# Mutations in a minibinder against Sigma-70 region 4

The target was region 4 of Sigma-70 from Eubacterium.

Target sequence: MEQTERKARTLKQKLNDLNRKHRTLKRRAAYLKWEGTPTMGSTIHSFFDCDNIKGTGGHREAESILTELAEVLNQIVIVEGEIQQAEQEIEQATESAKESWLSTEDKIFYLQTVVGFTLNEIADTLGYSHDYVRHIAG

Starting binder sequence: SSPEEQFARVHGVDIREMRLEIFDIGDLRVYSQRAPDGDIQIAVFLKKGDRLEIIDAFTLPPQ

Backbone model:
């Protein structure tokens, strides 16, 4: 119970979380670029407010939109760097495990619990049959 | 080429008639102007040392 309370995420779980954040930020940026209608139903406020706020009203809202959009784009740049680093961590951890002097059982355990591979992915990575890896892990 | 030249090229505008506003957020520098049709033209640059790399360009319709 307590051991699973704050279990550390695997490297693949961290990458998956970053990819979700990236998709959310990209959707937010698209929403802001389309004056709040990136999907036809998700920007009810913009549809209700977009009738004829020309001139001063439109300009001020555009400046506010631009400021928020630039912040979102900055977060996208940051997240893209984090994704690249996470991908490199996975690759480095995987290659280190493959090249290590660990037993086969210890390699499987490391790839499963630290990197976050499925048993089938581990078998493919290490060059073993899927049945063999399942037997050892089981 | 300069950020102004790149802005002019991306948006198809005369560099000598541009009236750009510039602001920074984080590592980004944002250039914008109002086009004659009312749209806001934007180019976003990433600061890389003392150089700027364009990473996005788009327009916002007037509101």
């Amino acid at each position: 119970m307590e051991q699973t309370e704050r279990k550390a995420r695997t490297l693949k779980q961290k990458l998956n979380d970053l990819n979700r954040k990236h998709r959310t930020l990209k959707r937010r940026a698209a929403y802001l670029k389309w004056e709040g209608t990136p999907t036809m139903g998700s920007t009810i406020h913009s549809f209700f407010d977009c009738d004829n706020i020309k001139g001063t009203g439109g300009h001020r809202e555009a400046e506010s939109i631009l400021t928020e959009l630039a912040e979102v784009l900055n977060q996208i740049v940051i997240v893209e760097g984090e994704i690249q680093q996470a991908e490199q961590e996975i690759e480095q951890a995987t290659e280190s495990a493959k090249e290590s002097w660990l037993s086969t059982e210890d390699k499987i355990f490391y790839l499963q619990t630290v990197v976050g591979f499925t048993l089938n992915e581990i078998a493919d990575t290490l060059g073993y049959s899927h049945d063999y890896v399942r037997h050892i892990a089981g | 080429s300069s950020p102004e030249e790149q802005f002019a090229r991306v948006h198809g505008v005369d560099i000598r008639e541009m009236r750009l506003e510039i602001f920074d957020i984080g590592d980004l520098r944002v250039y914008s102007q109002r086009a004659p049709d009312g749209d806001i033209q934007i180019a976003v640059f990433l600061k890389k040392g003392d150089r700027l790399e364009i990473i996005d360009a788009f327009t916002l319709p007037p509101q």

All structures and outcomes described here were predicted computationally, and none was tested by experiment.

## The strands facing the target helix

Round 1. With R34->L + L46->A in place, the binder was predicted to fall far short of the running best, at this point the starting design. Binder R34, on strand 2, had made no stable contact, while L46, on strand 3, had rested against target V77. The variant could not be placed reliably on the target. Alanine may have been too short to cover V77, but the effects of the two mutations could not be separated.

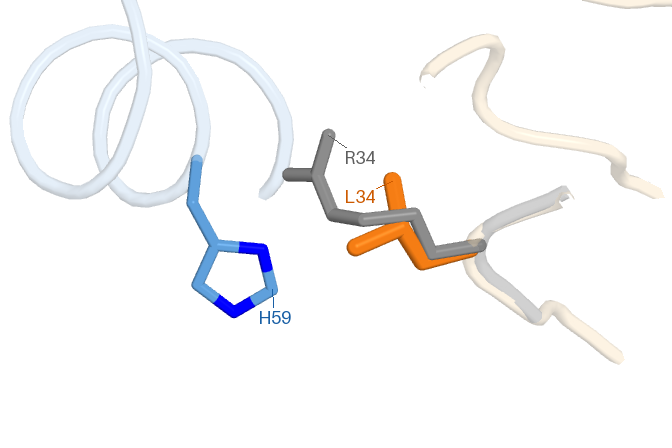
R34->L near target H59, overlaid on the earlier pose, with the old side chain in gray, the new one in orange and the target in blue. These views use one predicted model apiece and draw its polar contacts as dashes; only those that persist from model to model count as bonds in the text.

Round 2. For the I42->L variant, the computed verdict was a severely impaired binder. Binder I42, on strand 3, had packed against target L66, and with leucine no dependable binding mode emerged. The two side chains share their size and hydrophobicity, so shape probably mattered: isoleucine branches at the beta carbon, which suits a strand and puts its bulk nearer the backbone.

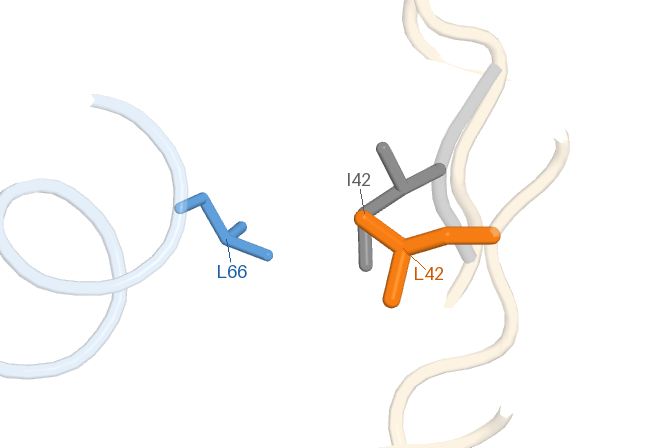
I42->L beside target L66.

Round 3. What F23->K + V44->I did to predicted binding was reduce it relative to the running best. Binder F23, on strand 1, had lain against target L66, and binder V44, on strand 3, against target L73. The variant's position was uncertain. A charged lysine is a poor partner for leucine, and the extra carbon of isoleucine could have crowded L73, so either mutation may have contributed.

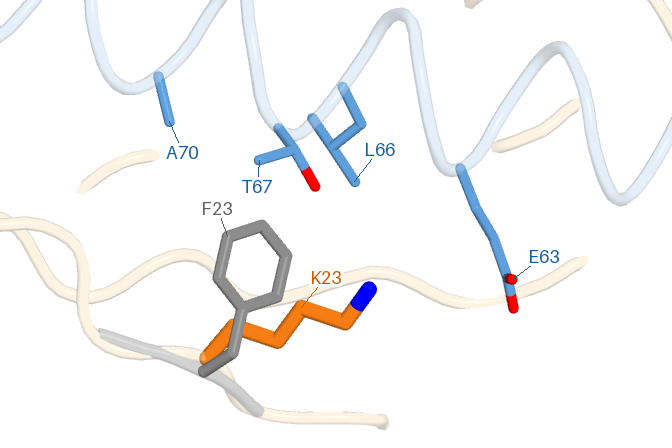
F23->K overlaid on the earlier pose, with target E63, L66, T67 and A70.

Round 4. L46->V + D56->E seemed to diminish modelled affinity. Binder L46 had contacted target V77, and binder D56, on strand 4, had formed a salt bridge with target K33. No well-defined complex was obtained for the variant. Both mutations kept the chemical class while altering length, which suggested that reach mattered at one or both sites.

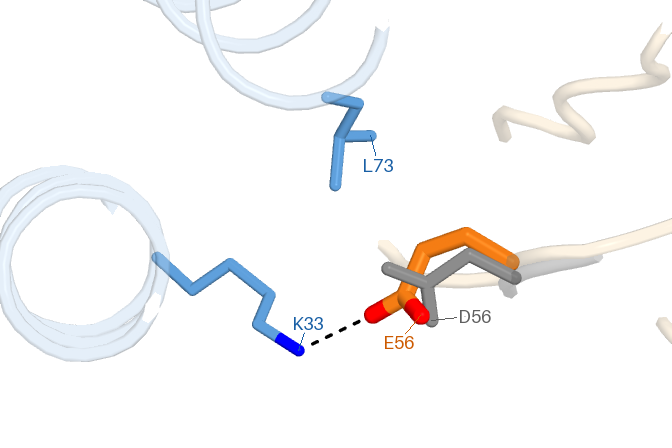
D56->E with target K33 and L73.

## The surface around target K33 and A62

Round 5. With L60->A, predicted binding deteriorated sharply relative to the running best. Binder L60, on strand 4, had leaned on target K33, whose long hydrocarbon stem can support nonpolar packing. Trimming it to a methyl group left the binder without a reliable placement. As the only mutation, it pointed to a need for nonpolar bulk at this position.

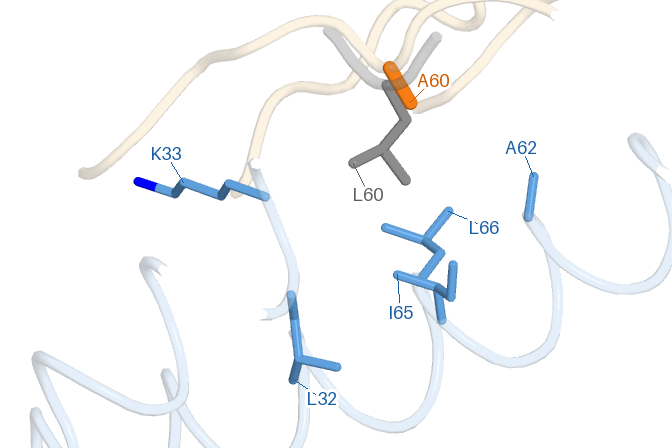
L60->A overlaid on the earlier pose, with target K33, A62, I65 and L66.

Round 6. Carrying R34->K + L60->R, the binder was predicted to underperform the running best by a wide margin. Lysine preserved the charge at binder position 34, which had no steady partner, whereas arginine put a positive charge where binder L60 had met target K33. Repulsion was a plausible cause, although the mutations came together and the variant's contacts could not be established.

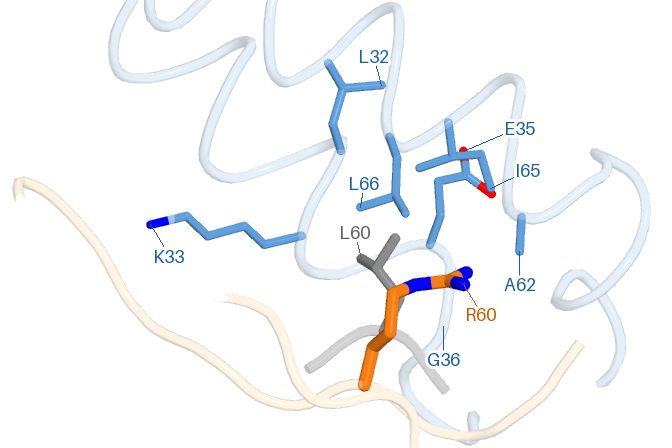
L60->R among target K33, G36, A62, I65 and L66.

Round 7. The I25->F + D56->Q variant was judged a greatly impaired binder in the prediction. Binder I25, on strand 1, had fitted against target T67, A70 and E71, and binder D56 had paired with target K33. No convincing complex remained. The aromatic ring may have been too large to lie so close to the helix, and neutral glutamine could not have kept the salt bridge.

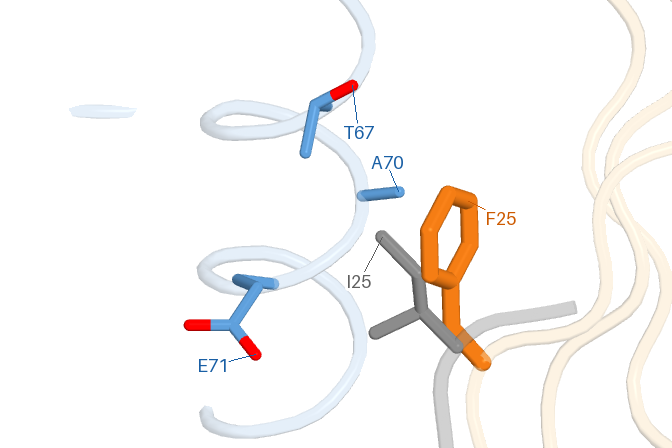
I25->F overlaid on the earlier pose, with target T67, A70 and E71.

Round 8. The effect of I40->L on predicted binding was to improve it greatly. On strand 3, binder I40 had only grazed target A62, whereas leucine packed against it. Binder L60 also gained packing with target A62 and L66, while binder I25 lost its contact with target T67. Branching farther from the backbone probably let leucine fill the space over the small alanine and helped its neighbors settle. The mutation was carried forward in the new running best.

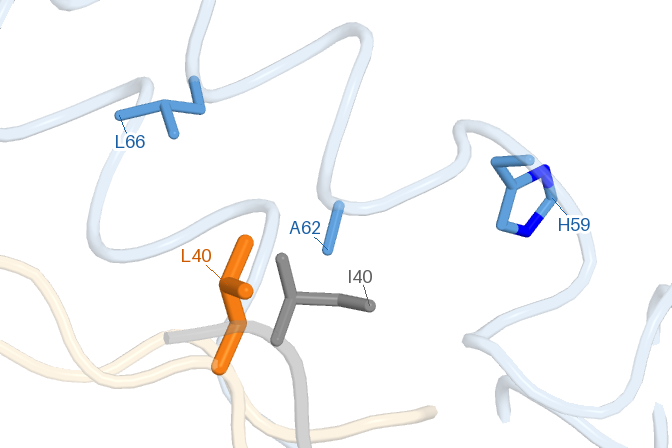
I40->L with target H59, A62 and L66.

## The C-terminal tail and the hydrophobic face

Round 9. P62->A appeared to leave computed affinity intact. Binder P62, in the C-terminal tail, had brushed target G55, and alanine made no lasting contact. Neither that marginal touch nor the rigidity of proline seemed to contribute much, and the running best was retained.

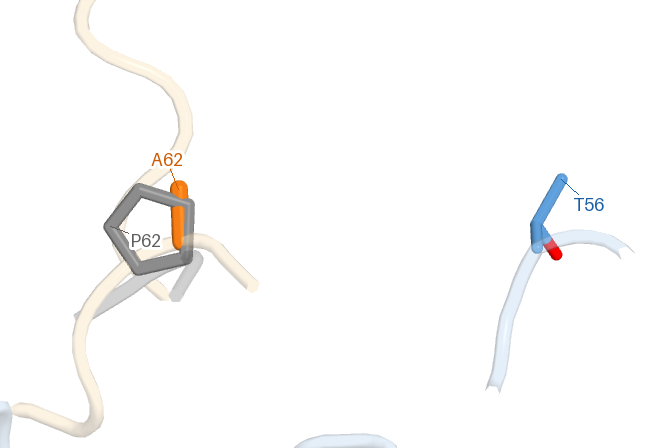
P62->A near target T56.

Round 10. For L28->Y + D56->V, modelled binding fell far below that of the running best. Binder L28, on strand 2, had sat against target L73 and N74, and binder D56 had offset the charge of target K33. The variant found no clear orientation on the target. Tyrosine may have overfilled the leucine site, while valine removed the carboxylate needed for the salt bridge.

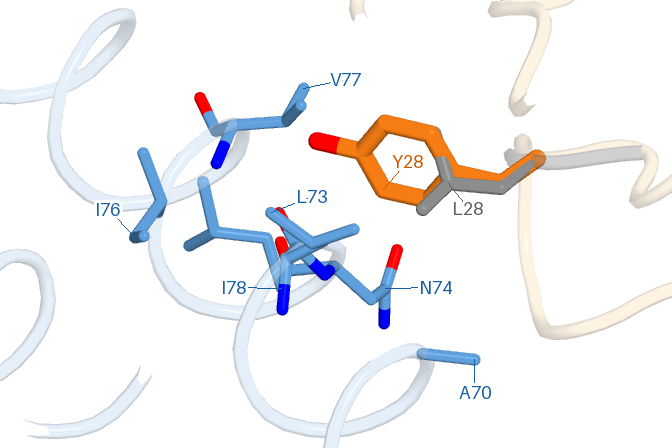
L28->Y overlaid on the earlier pose, with target A70, L73, N74 and V77.

Round 11. With F23->S + L28->E in place, the binder was expected to perform far worse than the running best. Binder F23 had covered target L66 and A70, and binder L28 had covered target L73 and N74. No trustworthy arrangement was found after mutation. A small hydroxyl and a carboxylate were presumably poor substitutes against this largely nonpolar stripe of helix, though their separate costs were unknown.

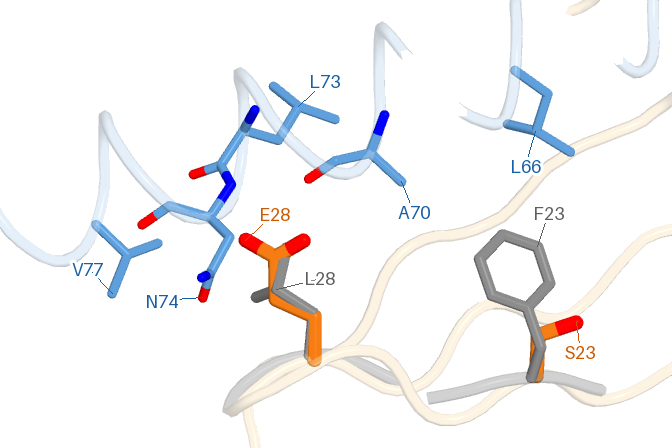
F23->S + L28->E overlaid on the earlier pose, with target L66, A70, L73 and N74.

Round 12. What P61->V + Q63->R did to predicted binding was essentially nothing. Binder P61 had lain along target G36, T37 and P38. Valine kept the packing with T37 and P38 and formed a backbone-to-backbone hydrogen bond with G36. Binder Q63 had hydrogen-bonded to the target G36 backbone and touched P38, whereas arginine rested on target H59. Elsewhere, binder L60 gained contact with target G36, and binder L46 lost target V77. These exchanges may have cancelled out, and neither mutation was kept.

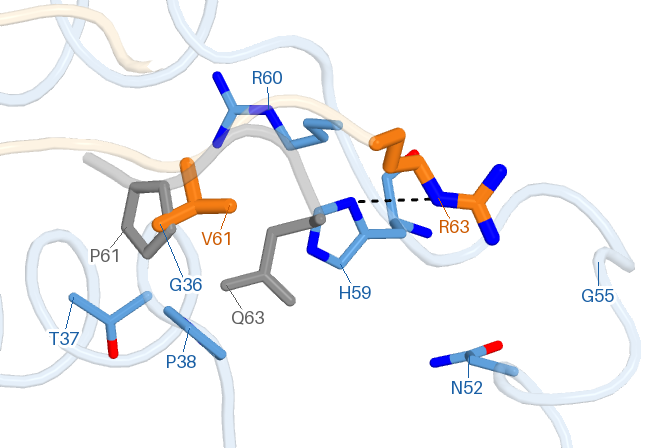
P61->V + Q63->R with target G36, T37, P38 and H59.

Round 13. I25->V + D56->W seemed to diminish predicted affinity drastically. Binder I25 had packed against target A70 and E71, and binder D56 had bridged to target K33, but the variant's interface was unresolved. Valine removed only a little bulk, whereas tryptophan replaced a small acid with a large neutral ring. Every variant lacking D56 had fared poorly, consistent with a need for aspartate, although each carried a second mutation.

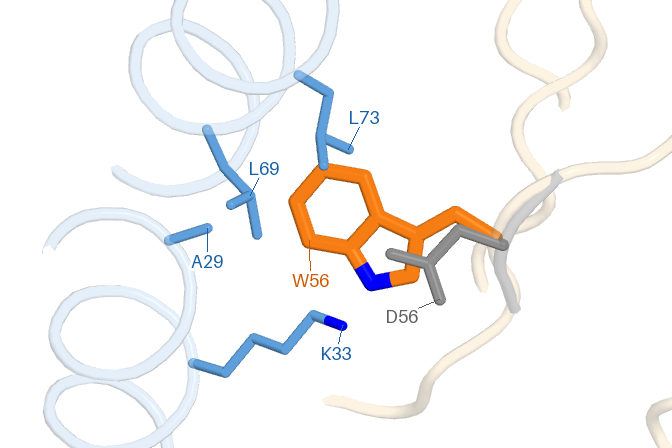
D56->W overlaid on the earlier pose, with target A29, K33, L69 and L73.

Round 14. With L40->Y + L60->M, computed binding deteriorated relative to the running best. Tyrosine at binder position 40 still packed against target A62. Binder L60 had spanned target A62, I65 and L66, but methionine retained only I65, while binder I25 regained target T67. The thinner packing at position 60 may explain the decline, whether it arose from the flexible methionine or from crowding by the tyrosine.

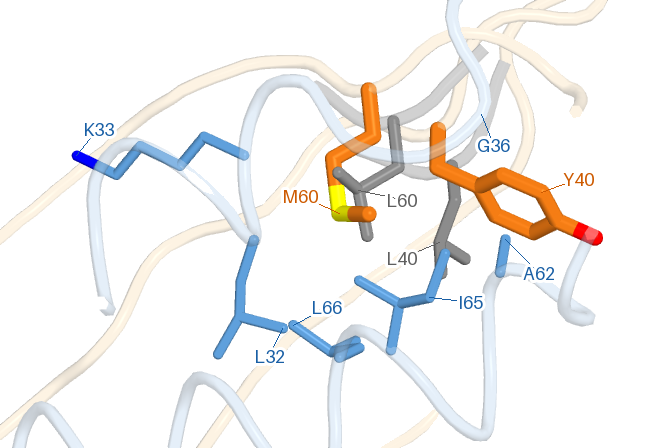
L40->Y + L60->M with target K33, A62, I65 and L66.

## The loops and the rim of the interface

Round 15. With G26->Q in place, the binder underperformed the running best in the prediction. Binder G26, in the loop between strands 1 and 2, had scarcely reached target N74, and glutamine both hydrogen-bonded to it and packed against it. However, binder F23 lost target A70, and binder L60 lost target L66 while gaining K33. The new polar contact apparently came at the expense of nonpolar packing, perhaps because the loop relied on the backbone freedom of glycine.

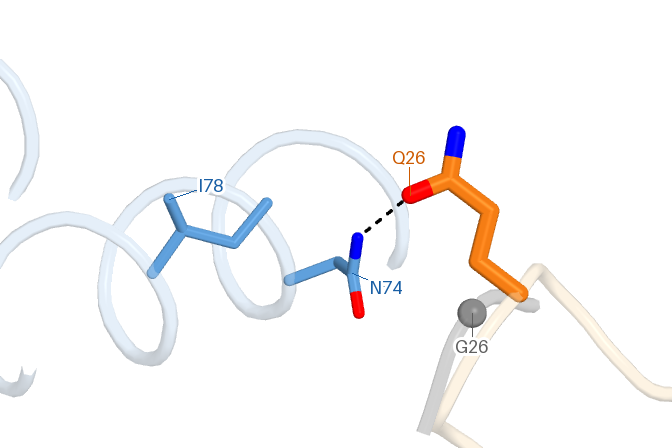
G26->Q with target N74 and I78.

Round 16. For the R34->I variant, the predicted verdict was an impaired binder. Binder R34 had made only glancing contact with target A62, and isoleucine made a similarly faint one with target H59. Binder L60 also lost its packing against target I65. The contacts at position 34 explained little, although arginine may have offered a favorable charge near an acidic stretch of the target.

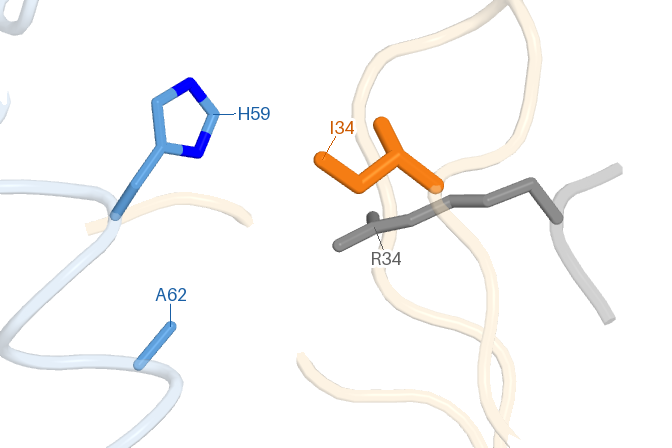
R34->I with target H59 and A62.

Round 17. What I25->V + D27->L did to modelled binding was improve it. Binder V25 kept the packing with target A70 and E71 and added N74. In the adjoining loop, binder L27 preserved the backbone hydrogen bond to target N74, while binder L46 lost contact with target V77. The smaller valine may have seated closer to the helix, or removing an acid may have eased repulsion from the acidic target surface. Neither mutation was tested alone, and both were carried forward in the new running best.

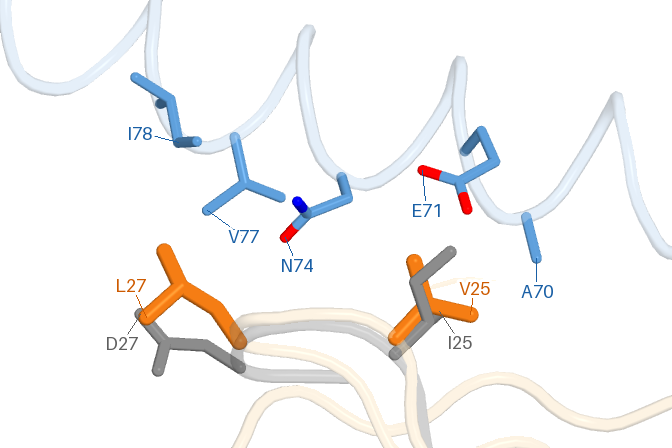
I25->V + D27->L with target A70, E71, N74, V77 and I78.

Round 18. D39->N seemed to leave predicted affinity as it was. Binder position 39, on strand 3, had no persistent target contact as either aspartate or asparagine. Its charge was probably too remote from the interface to matter, and the mutation was not kept.

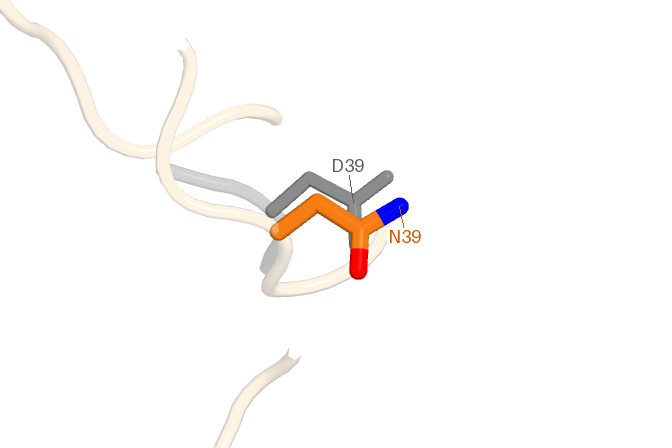
D39->N, with no target residue near enough to be drawn.

Round 19. With P61->Q, computed binding persisted essentially unchanged from the running best. Binder P61 had packed against target G36, T37 and P38. Glutamine kept the contact with P38 and formed a main-chain hydrogen bond with G36, as valine had. Unlike proline, both residues have a backbone NH to donate, which may have compensated for the lost ring. Proline was retained.

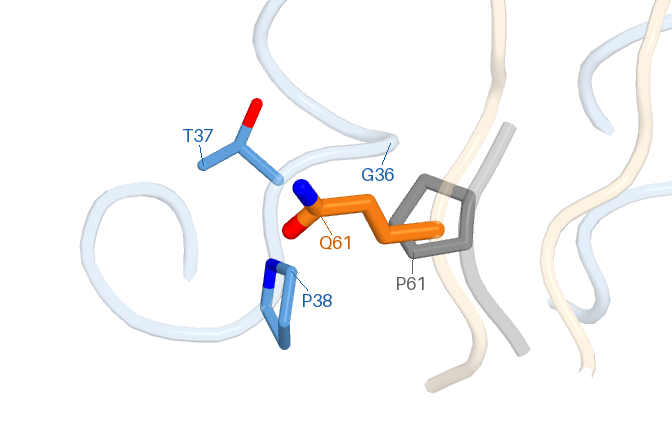
P61->Q with target G36, T37 and P38.

## The complete interface

The overall best design was that of round 17, carrying I25->V + D27->L + I40->L. It was predicted to bind far better than the starting design, and its interface was modelled with confidence.

Final binder sequence: SSPEEQFARVHGVDIREMRLEIFDVGLLRVYSQRAPDGDLQIAVFLKKGDRLEIIDAFTLPPQ

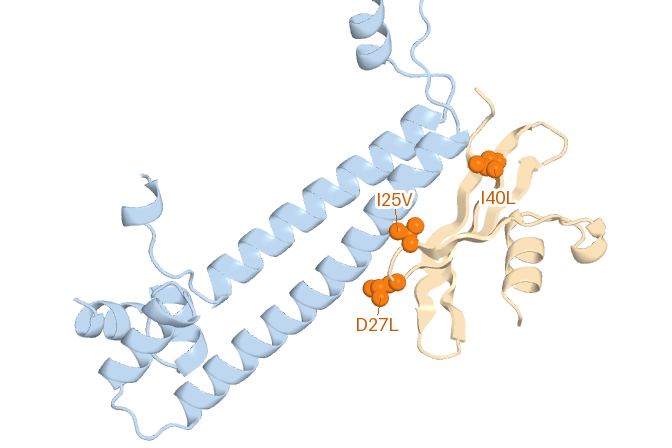
The final complex, with the target in pale blue, the binder in pale orange and the side chains that differ from the start as orange spheres.

The predictions favored a closely fitted hydrophobic sheet against the target helix from A62 to N74. Binder F23, V30, L40, I42 and L60 converged on target L66, binder L28 and V44 covered target L73, and binder F58 lay against target K33 and L69. Shape counted as well as hydrophobicity: single mutations strongly favored leucine over isoleucine at binder position 40, isoleucine over leucine at 42, and leucine over alanine at 60.

Around this core, the favored binder had D56 paired with target K33 and R34, in the final complex, paired with target E63. Near target N74, it combined V25 and L27 with glycine at 26. Binder positions 39 and 61 to 63 tolerated the substitutions tried without predicted gain.

The predictions argued against replacing binder G26 or R34. On the less direct evidence of paired mutations, they also disfavored polar or charged side chains at binder positions 23, 28 and 60, aromatic rings at 25, 28 and 40, shorter side chains at 46, and giving up the aspartate at 56.